# Side-chain replacements in a minibinder against the phosphatase NudJ

The binder covers a surface of NudJ made up of the extended N-terminus, a long loop running into an exposed strand, and neighbouring strands that mix aromatic and charged side chains. The 78-residue minibinder pairs its own strands with the N-terminus and the exposed strand through backbone hydrogen bonds.

Target sequence: MPLWIHGNDHGAQLRPQRSDGDTVHPARLPRCDARRTERGRVTADPRFWQPDVTVATVVVDGGRVLVVEERVAGRLVLNQPAGHLEPDEPLVEAAVRETREETGWDVRLTAFVGAYQWKAPSVSLGGAERTYMRFAFLAEPLHFDPARALDDGIVRALWMTPAELQADAARHRSPLVWRVVADALAGRRFPLDLVTAVT

Starting binder sequence: FDPNATVQLGSALLSAESLKDAESLLLLEARGKKGLEHYAVVTTVDAEGRRRPTTERLETPEQVAAMEEIALAWRAAR

Modelled complex:
Amino acid sequence: MPLWIHGNDHGAQLRPQRSDGDTVHPARLPRCDARRTERGRVTADPRFWQPDVTVATVVVDGGRVLVVEERVAGRLVLNQPAGHLEPDEPLVEAAVRETREETGWDVRLTAFVGAYQWKAPSVSLGGAERTYMRFAFLAEPLHFDPARALDDGIVRALWMTPAELQADAARHRSPLVWRVVADALAGRRFPLDLVTAVT
Amino acid sequence: FDPNATVQLGSALLSAESLKDAESLLLLEARGKKGLEHYAVVTTVDAEGRRRPTTERLETPEQVAAMEEIALAWRAAR
Repeated sequence: MPLWIHGNDHGAQLRPQRSDGDTVHPARLPRCDARRTERGRVTADPRFWQPDVTVATVVVDGGRVLVVEERVAGRLVLNQPAGHLEPDEPLVEAAVRETREETGWDVRLTAFVGAYQWKAPSVSLGGAERTYMRFAFLAEPLHFDPARALDDGIVRALWMTPAELQADAARHRSPLVWRVVADALAGRRFPLDLVTAVT
Repeated sequence: FDPNATVQLGSALLSAESLKDAESLLLLEARGKKGLEHYAVVTTVDAEGRRRPTTERLETPEQVAAMEEIALAWRAAR
């Protein structure tokens, strides 16, 4: 019986190759504000200040929540599945995508928990303080893919009771890790259509 | 294999003894964004019968080797 199984790299492909025959000129790229490179390129020079927009899930099953352990700047920290919104992506789709990428779980969103604003130093910006807006959703698990590579920086994906998570508060990536879970479990729940992508 | 092998994965310390109640233990090799990556997927069953997979990344060759020893010990003890 083989010791190893071999997975498929479904989650690692970010973009198909583009066949651009000409040399890409750095001077011909859209203006890119380096202060905004953490999640992708900025294609326009914004005239207004902008926060980092993120999504998160509280995935609940039988009194446990889905948690990720990440290595961030050499430290092992705990977080809910979370990540940045991508261009043109509805918030609800981002929440499902980030959960799948970080944990291997497909989930169904069941409620909007809330929007949270918080400031933290950004490692990618040399410690410069960034404002984050986090849109958090309640979810239930649908299917686990045991053959999926996880996103960069994820060292562990696991189920924890709220008590276990709270006992490890010193390792929480931010105050939102507990706050969002506690709010969701206390019954803070709104219809998903409170968050609407208007096309 | 060493029946007493241990490994530290992230903040977890694993051994065949610590995994004795696991329903399954899978060792996964998969291509991630930066090359081949290695994981242990440990599934337990809670008191309500719910399956609880934990995915653990093996970040170094030493961790891979130790986890192989643990998997062999775990299989032998079943």

All structures and binding outcomes here come from computation, and none is measured. Each trial makes one or more replacements in the parent sequence, the best binder so far, and is compared with it.

## The exposed strand and the loop before it

Trial 1 makes A12K, where the binder's Ala12 rests against the target's Arg156. Computed binding goes down sharply. Lys12 still touches Arg156 but brings a positive charge close to it, so repulsion is a likely cause.

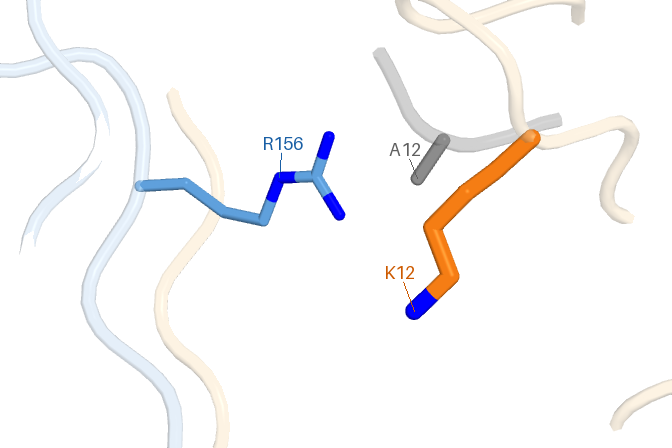
A12K beside Arg156, with the old side chain in gray, the new one in orange and target residues in blue. Throughout, dashed lines are the polar contacts of just the one model drawn; the text counts only contacts that most of the models share.

Trial 2 tests Y39W. The binder's Tyr39 lies against the target's Ala149 and Leu150 and hydrogen-bonds to the Leu150 backbone. The result is a large drop in computed binding. Trp39 keeps only the Ala149 contact, suggesting that the site depends on both the shape of tyrosine and its hydroxyl.

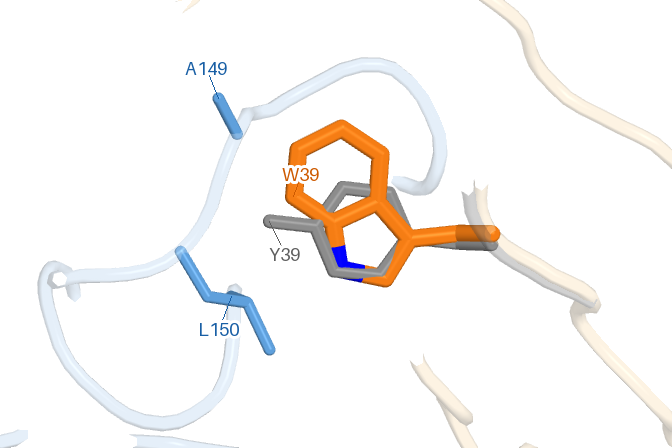
Y39W with the target's Ala149 and Leu150.

## The Trp159 patch and the long loop

Trial 3 introduces R52F. The binder's Arg52 touches the target's Asp61, Arg64 and Trp159, forming a salt bridge and a backbone hydrogen bond with Asp61 while sitting near the like charge of Arg64. Computed binding goes up, and the variant becomes the parent sequence. Phe52 touches the same residues without the polar bonds. Relief of repulsion and an aromatic ring beside Trp159 probably outweigh that loss.

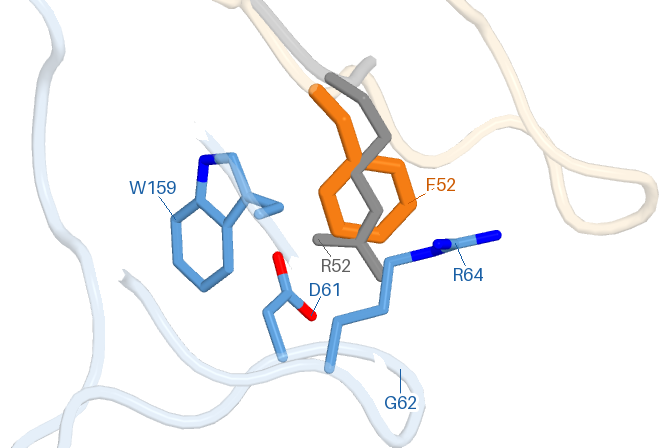
R52F among the target's Asp61, Gly62, Arg64 and Trp159.

Trial 4 combines A30V/E56Y. The binder's Ala30 touches the target's Ala149, and in the parent sequence Glu56 lies against the target's Arg156 and forms a salt bridge with it. Computed binding goes up, so both replacements are carried forward. Val30 now reaches Ala147 as well, Tyr56 rests on Arg156 without the bridge, and the binder's Leu28 and Val41 gain contact with the target's Pro146. Fuller nonpolar packing may explain the gain, but neither replacement can be credited alone.

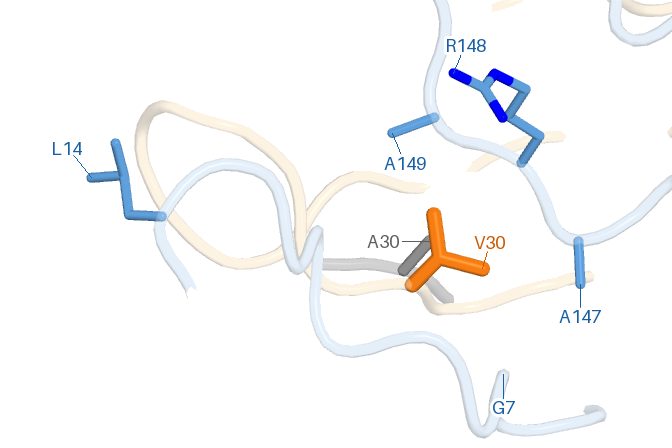
A30V near the target's Ala147, Arg148 and Ala149.

Trial 5 makes L28Y/R57Y. The binder's Leu28 contacts the target's Ile5, Pro146 and Ala147. Its Arg57 hydrogen-bonds to the backbone of the target's Leu150, Asp151 and Ile154, and both touches Val155 and pairs with it through the backbone. Computed binding holds about level, and the parent sequence stays. Tyr28 keeps the leucine's partners, while Tyr57 retains only the Val155 interactions. The binder's Glu59 also loses a salt bridge to the target's Arg71, and its Arg75 a bond to the Met1 backbone, with no evident net cost.

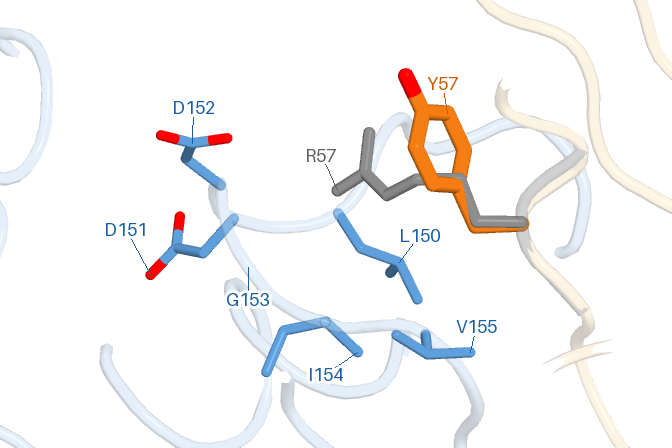
R57Y beside the target's segment from Leu150 to Val155.

## The groove by Ile5 and Pro146

Trial 6 pairs L26I/L28A. Both binder leucines touch the target's Ile5, and Leu28 also reaches Pro146 and Ala147. Computed binding changes little, and the pair is not kept. Both new residues still meet Ile5, but Ala28 falls short of the loop. Elsewhere, the binder's Val30 gains the target's Arg148 and its Leu72 loses Leu3. A large side chain seems unnecessary at position 28.

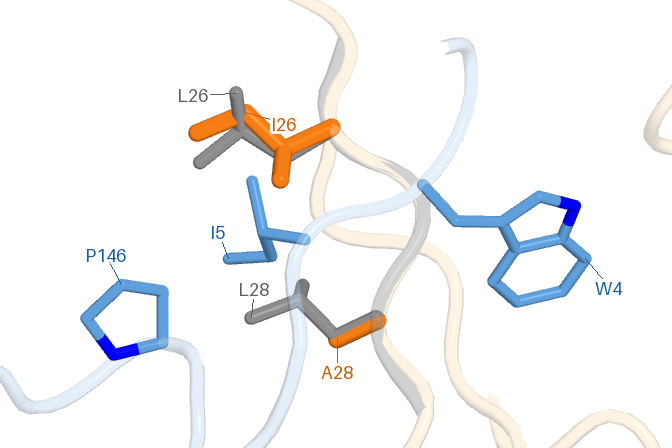
L26I/L28A near the target's Trp4, Ile5 and Pro146, with the old binder laid onto the new pose.

In trial 7, L28V alone shortens the side chain that spans the target's Ile5, Pro146 and Ala147. Computed binding is essentially unchanged, as is the parent sequence. Val28 gives up Pro146, the binder's Leu26 moves from Ile5 to Pro146, and Val30 trades Ala147 for the target's Gly7. Such reshuffling may be why this groove is tolerant.

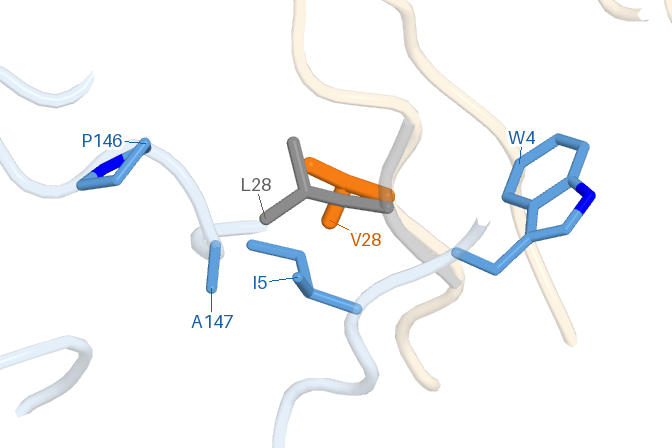
L28V with the target's Trp4, Ile5, Pro146 and Ala147.

## Around Phe144, Val155 and Arg156

Trial 8 tests V41F/Y56D. The binder's Val41 touches the target's Phe144 and Pro146, and Tyr56 lies on Arg156. Computed binding goes down. Phe41 keeps the valine's partners and Asp56 forms a salt bridge with Arg156, but the binder's Ser11 and Ala12 lose their interactions with that arginine. Disturbance around Arg156 may be responsible, although crowding by Phe41 cannot be excluded.

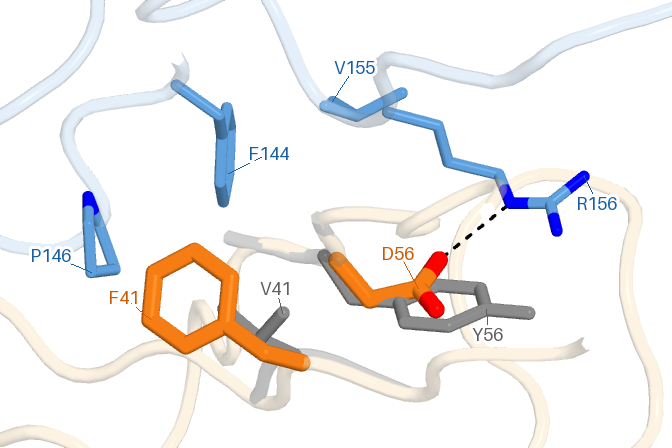
V41F/Y56D with the target's Phe144, Pro146, Val155 and Arg156.

Trial 9 makes G10F in a binder loop, where Gly10 only grazes the target's Glu69, Leu76 and Val155. Here computed binding goes down. Phe10 finds no lasting partner, and the neighbouring Ser11 loses its hydrogen bonds to the target's Glu69 and Arg156, although the binder's Thr54 gains contact with Arg156. Glycine probably allows a close approach or a backbone shape that positions Ser11.

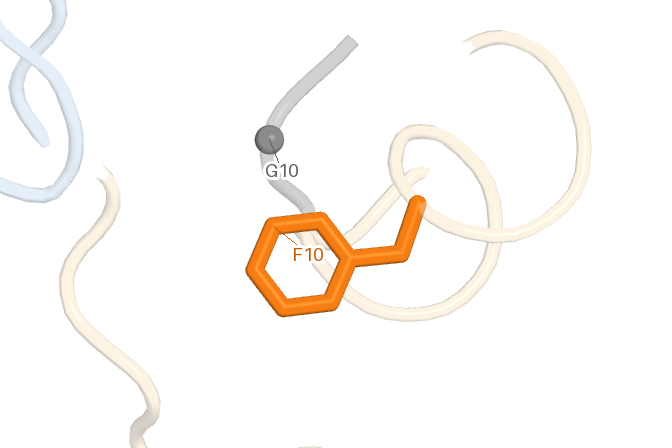
G10F, with the old binder laid onto the new pose and no target residue near enough to draw.

Trial 10 introduces R57M, replacing the arginine that bonds to the backbone of the target's Leu150, Asp151 and Ile154 and pairs with Val155. Computed binding stays much the same, and the parent sequence keeps Arg57. Like tyrosine, Met57 preserves only the packing and backbone pairing with Val155, so the arginine's extra hydrogen bonds appear to add little.

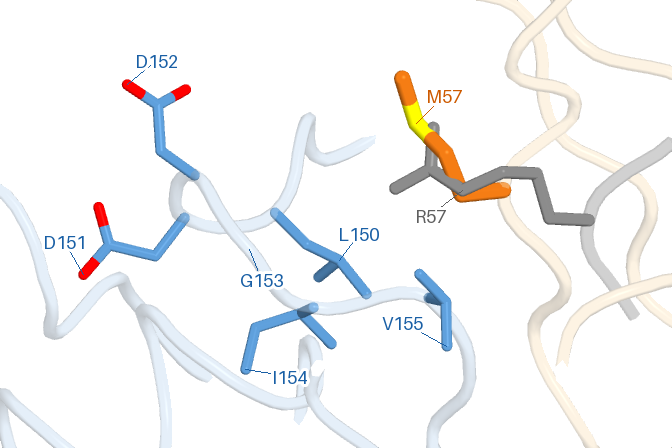
R57M alongside the target's Leu150 through Val155.

In trial 11, V41S places a small polar residue where the binder's valine meets the target's Phe144 and Pro146. There is no clear shift in computed binding, and Val41 stays. Ser41 only brushes these residues, which suggests that this packing contributes little.

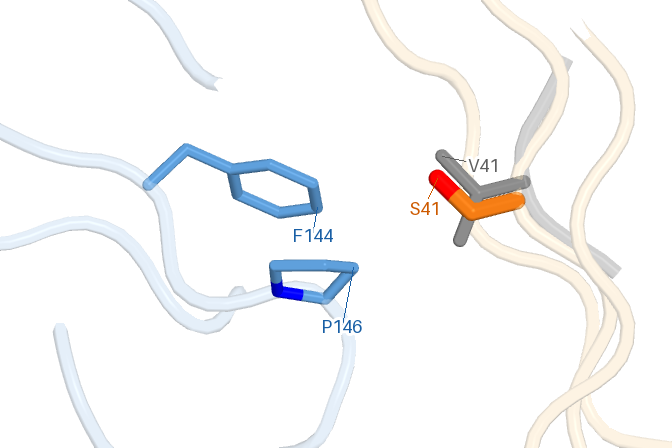
V41S facing the target's Phe144 and Pro146.

## Binder loops and the Trp159 patch

Trial 12 tests G10V, at the glycine that lightly touches the target's Glu69, Leu76 and Val155. Computed binding goes down. Val10 makes no stable contact, Ser11 loses the same bonds as with Phe10, and Thr54 again meets Arg156. Even a modest side chain seems to disturb this loop.

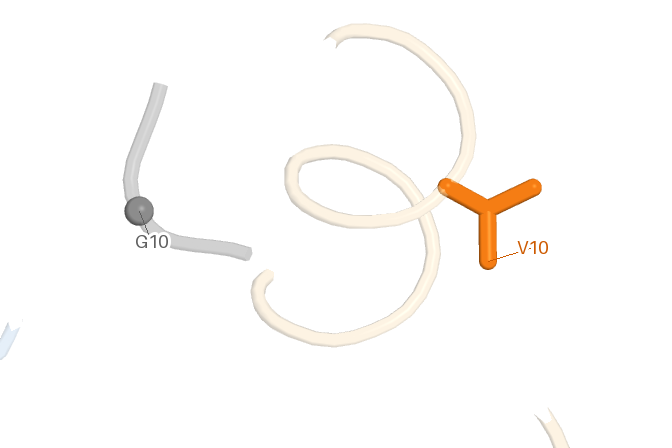
G10V, with the old binder laid onto the new pose and no target residue within drawing range.

Trial 13 makes A47S at a binder loop residue with no persistent target contact. Computed binding remains about equal, and the replacement is not adopted. Ser47 also stays clear of the target. A salt bridge appears between the binder's Asp46 and the target's Arg64, without apparent benefit.

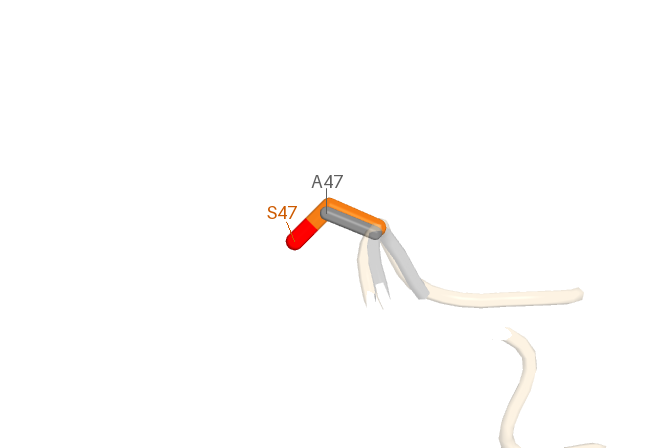
A47S, with no target residue close enough to show.

Trial 14 joins G10V/F52Y. The binder's Gly10 skims the target's Glu69, Leu76 and Val155, while Phe52 sits against Asp61, Arg64 and Trp159. Computed binding goes down. Tyr52 keeps the ring's contacts and adds a hydrogen bond to the Asp61 backbone, but Val10 has no steady partner and Ser11 again loses its bonds to Glu69 and Arg156. G10V alone could account for the decline, leaving the effect of tyrosine unresolved.

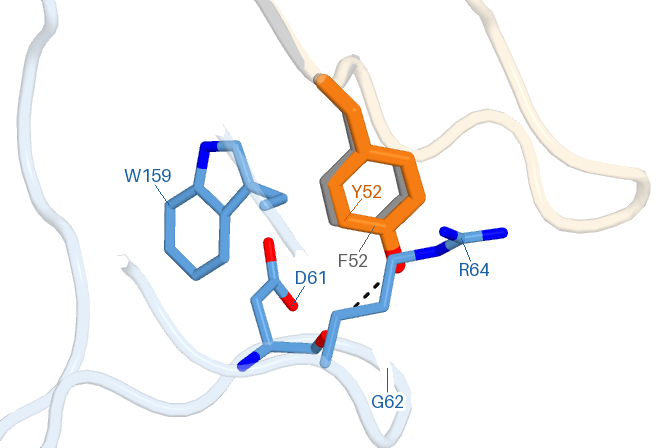
F52Y with the target's Asp61, Gly62, Arg64 and Trp159.

## The N-terminus and the aromatic patches

Trial 15 removes negative charge with E29Q/E37Q. The binder's Glu29 pairs through its backbone with the target's Ile5 and Gly7, and touches and hydrogen-bonds to His6. Its Glu37 sits near the like charge of the target's Asp152. Computed binding hardly moves, so the parent sequence stands. Gln29 keeps the glutamate's interactions and also meets Trp4, Gln37 has no steady contact, and the binder's Lys34 settles against Asp152. Neither charge seems to matter much, though opposing effects could cancel.

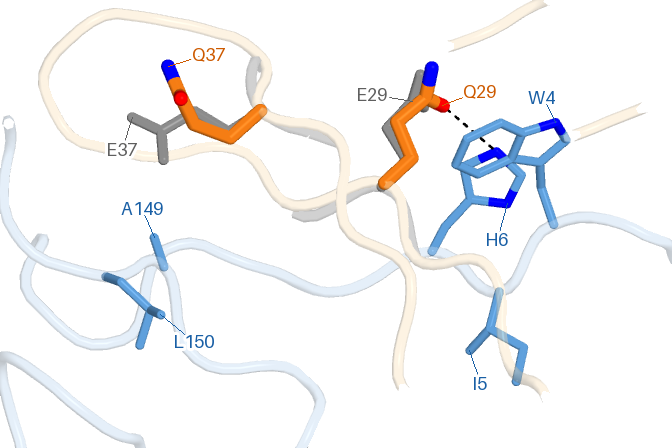
E29Q/E37Q near the target's Trp4, Ile5, His6, Ala149 and Leu150.

Trial 16 uses F52W to enlarge the binder's ring that lies against the target's Asp61, Arg64 and Trp159. Computed binding is comparable, and Phe52 is retained. Trp52 keeps these contacts and extends to Gly62, suggesting that phenylalanine already supplies the useful packing.

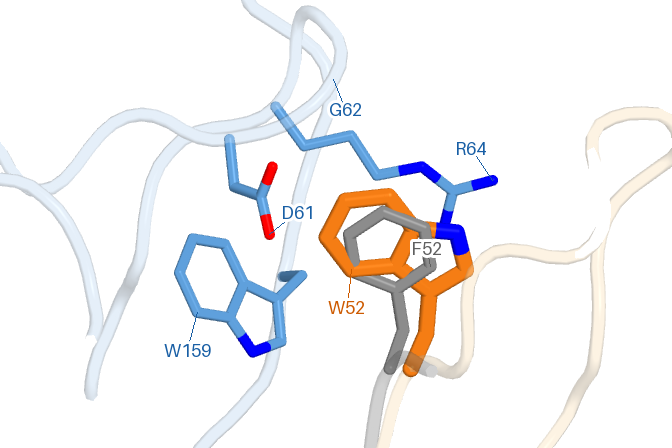
F52W against the target's Asp61, Gly62, Arg64 and Trp159.

Trial 17 combines G10L/P53L. The binder's Gly10 makes glancing contact with the target's Glu69, Leu76 and Val155, and Pro53 nestles against Trp105 and Phe144. Computed binding goes down steeply. The variant cannot be placed reliably on the target, so its contacts are unknown. Other replacements of Gly10 cost less, hinting that losing the proline adds to the damage, but P53L is not tested alone.

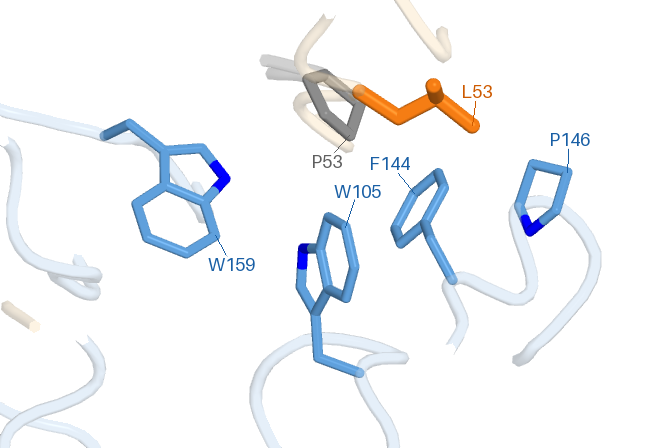
P53L near the target's Trp105, Phe144, Pro146 and Trp159, with the variant laid onto the parent's pose.

## What the target favors

The best design is that of trial 4, carrying A30V/R52F/E56Y. Its interface is confidently modelled, and its computed binding is far above that of the starting binder.

Final binder sequence: FDPNATVQLGSALLSAESLKDAESLLLLEVRGKKGLEHYAVVTTVDAEGRRFPTTYRLETPEQVAAMEEIALAWRAAR

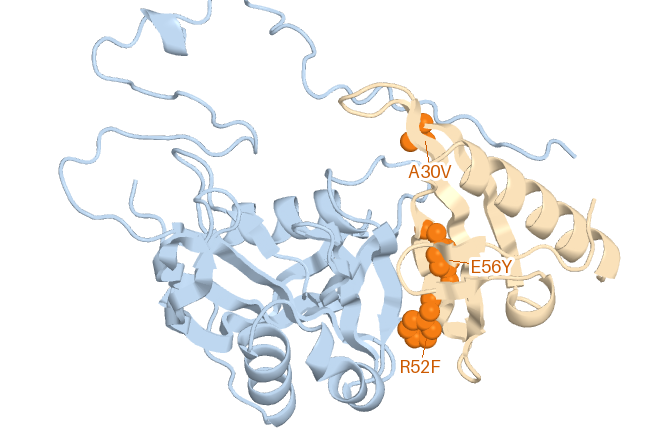
The final complex, with the target in pale blue, the binder in pale orange and the side chains that differ from the start as orange spheres.

The modelled interface rests on backbone pairing of binder residues 27 and 29 with the target's N-terminus, and of residues 55 and 57 with its exposed strand. On this frame, the predictions favor tyrosine at binder position 39 to bond with the Leu150 backbone, and phenylalanine or tryptophan at 52 beside Trp159 and Arg64. They also favor Val30 against the long loop together with Tyr56 on Arg156, a small uncharged residue at 12, and glycine at 10, which appears to let Ser11 bond with Glu69 and Arg156. Pro53 is worth keeping, on weaker evidence.

Positions 26, 28, 29, 37, 47 and 57 tolerate the replacements tried, and 41 accepts serine. The predictions argue against tryptophan at 39, a side chain at 10, the V41F/Y56D pair, and positive charge at 12 or 52, where it faces a target arginine.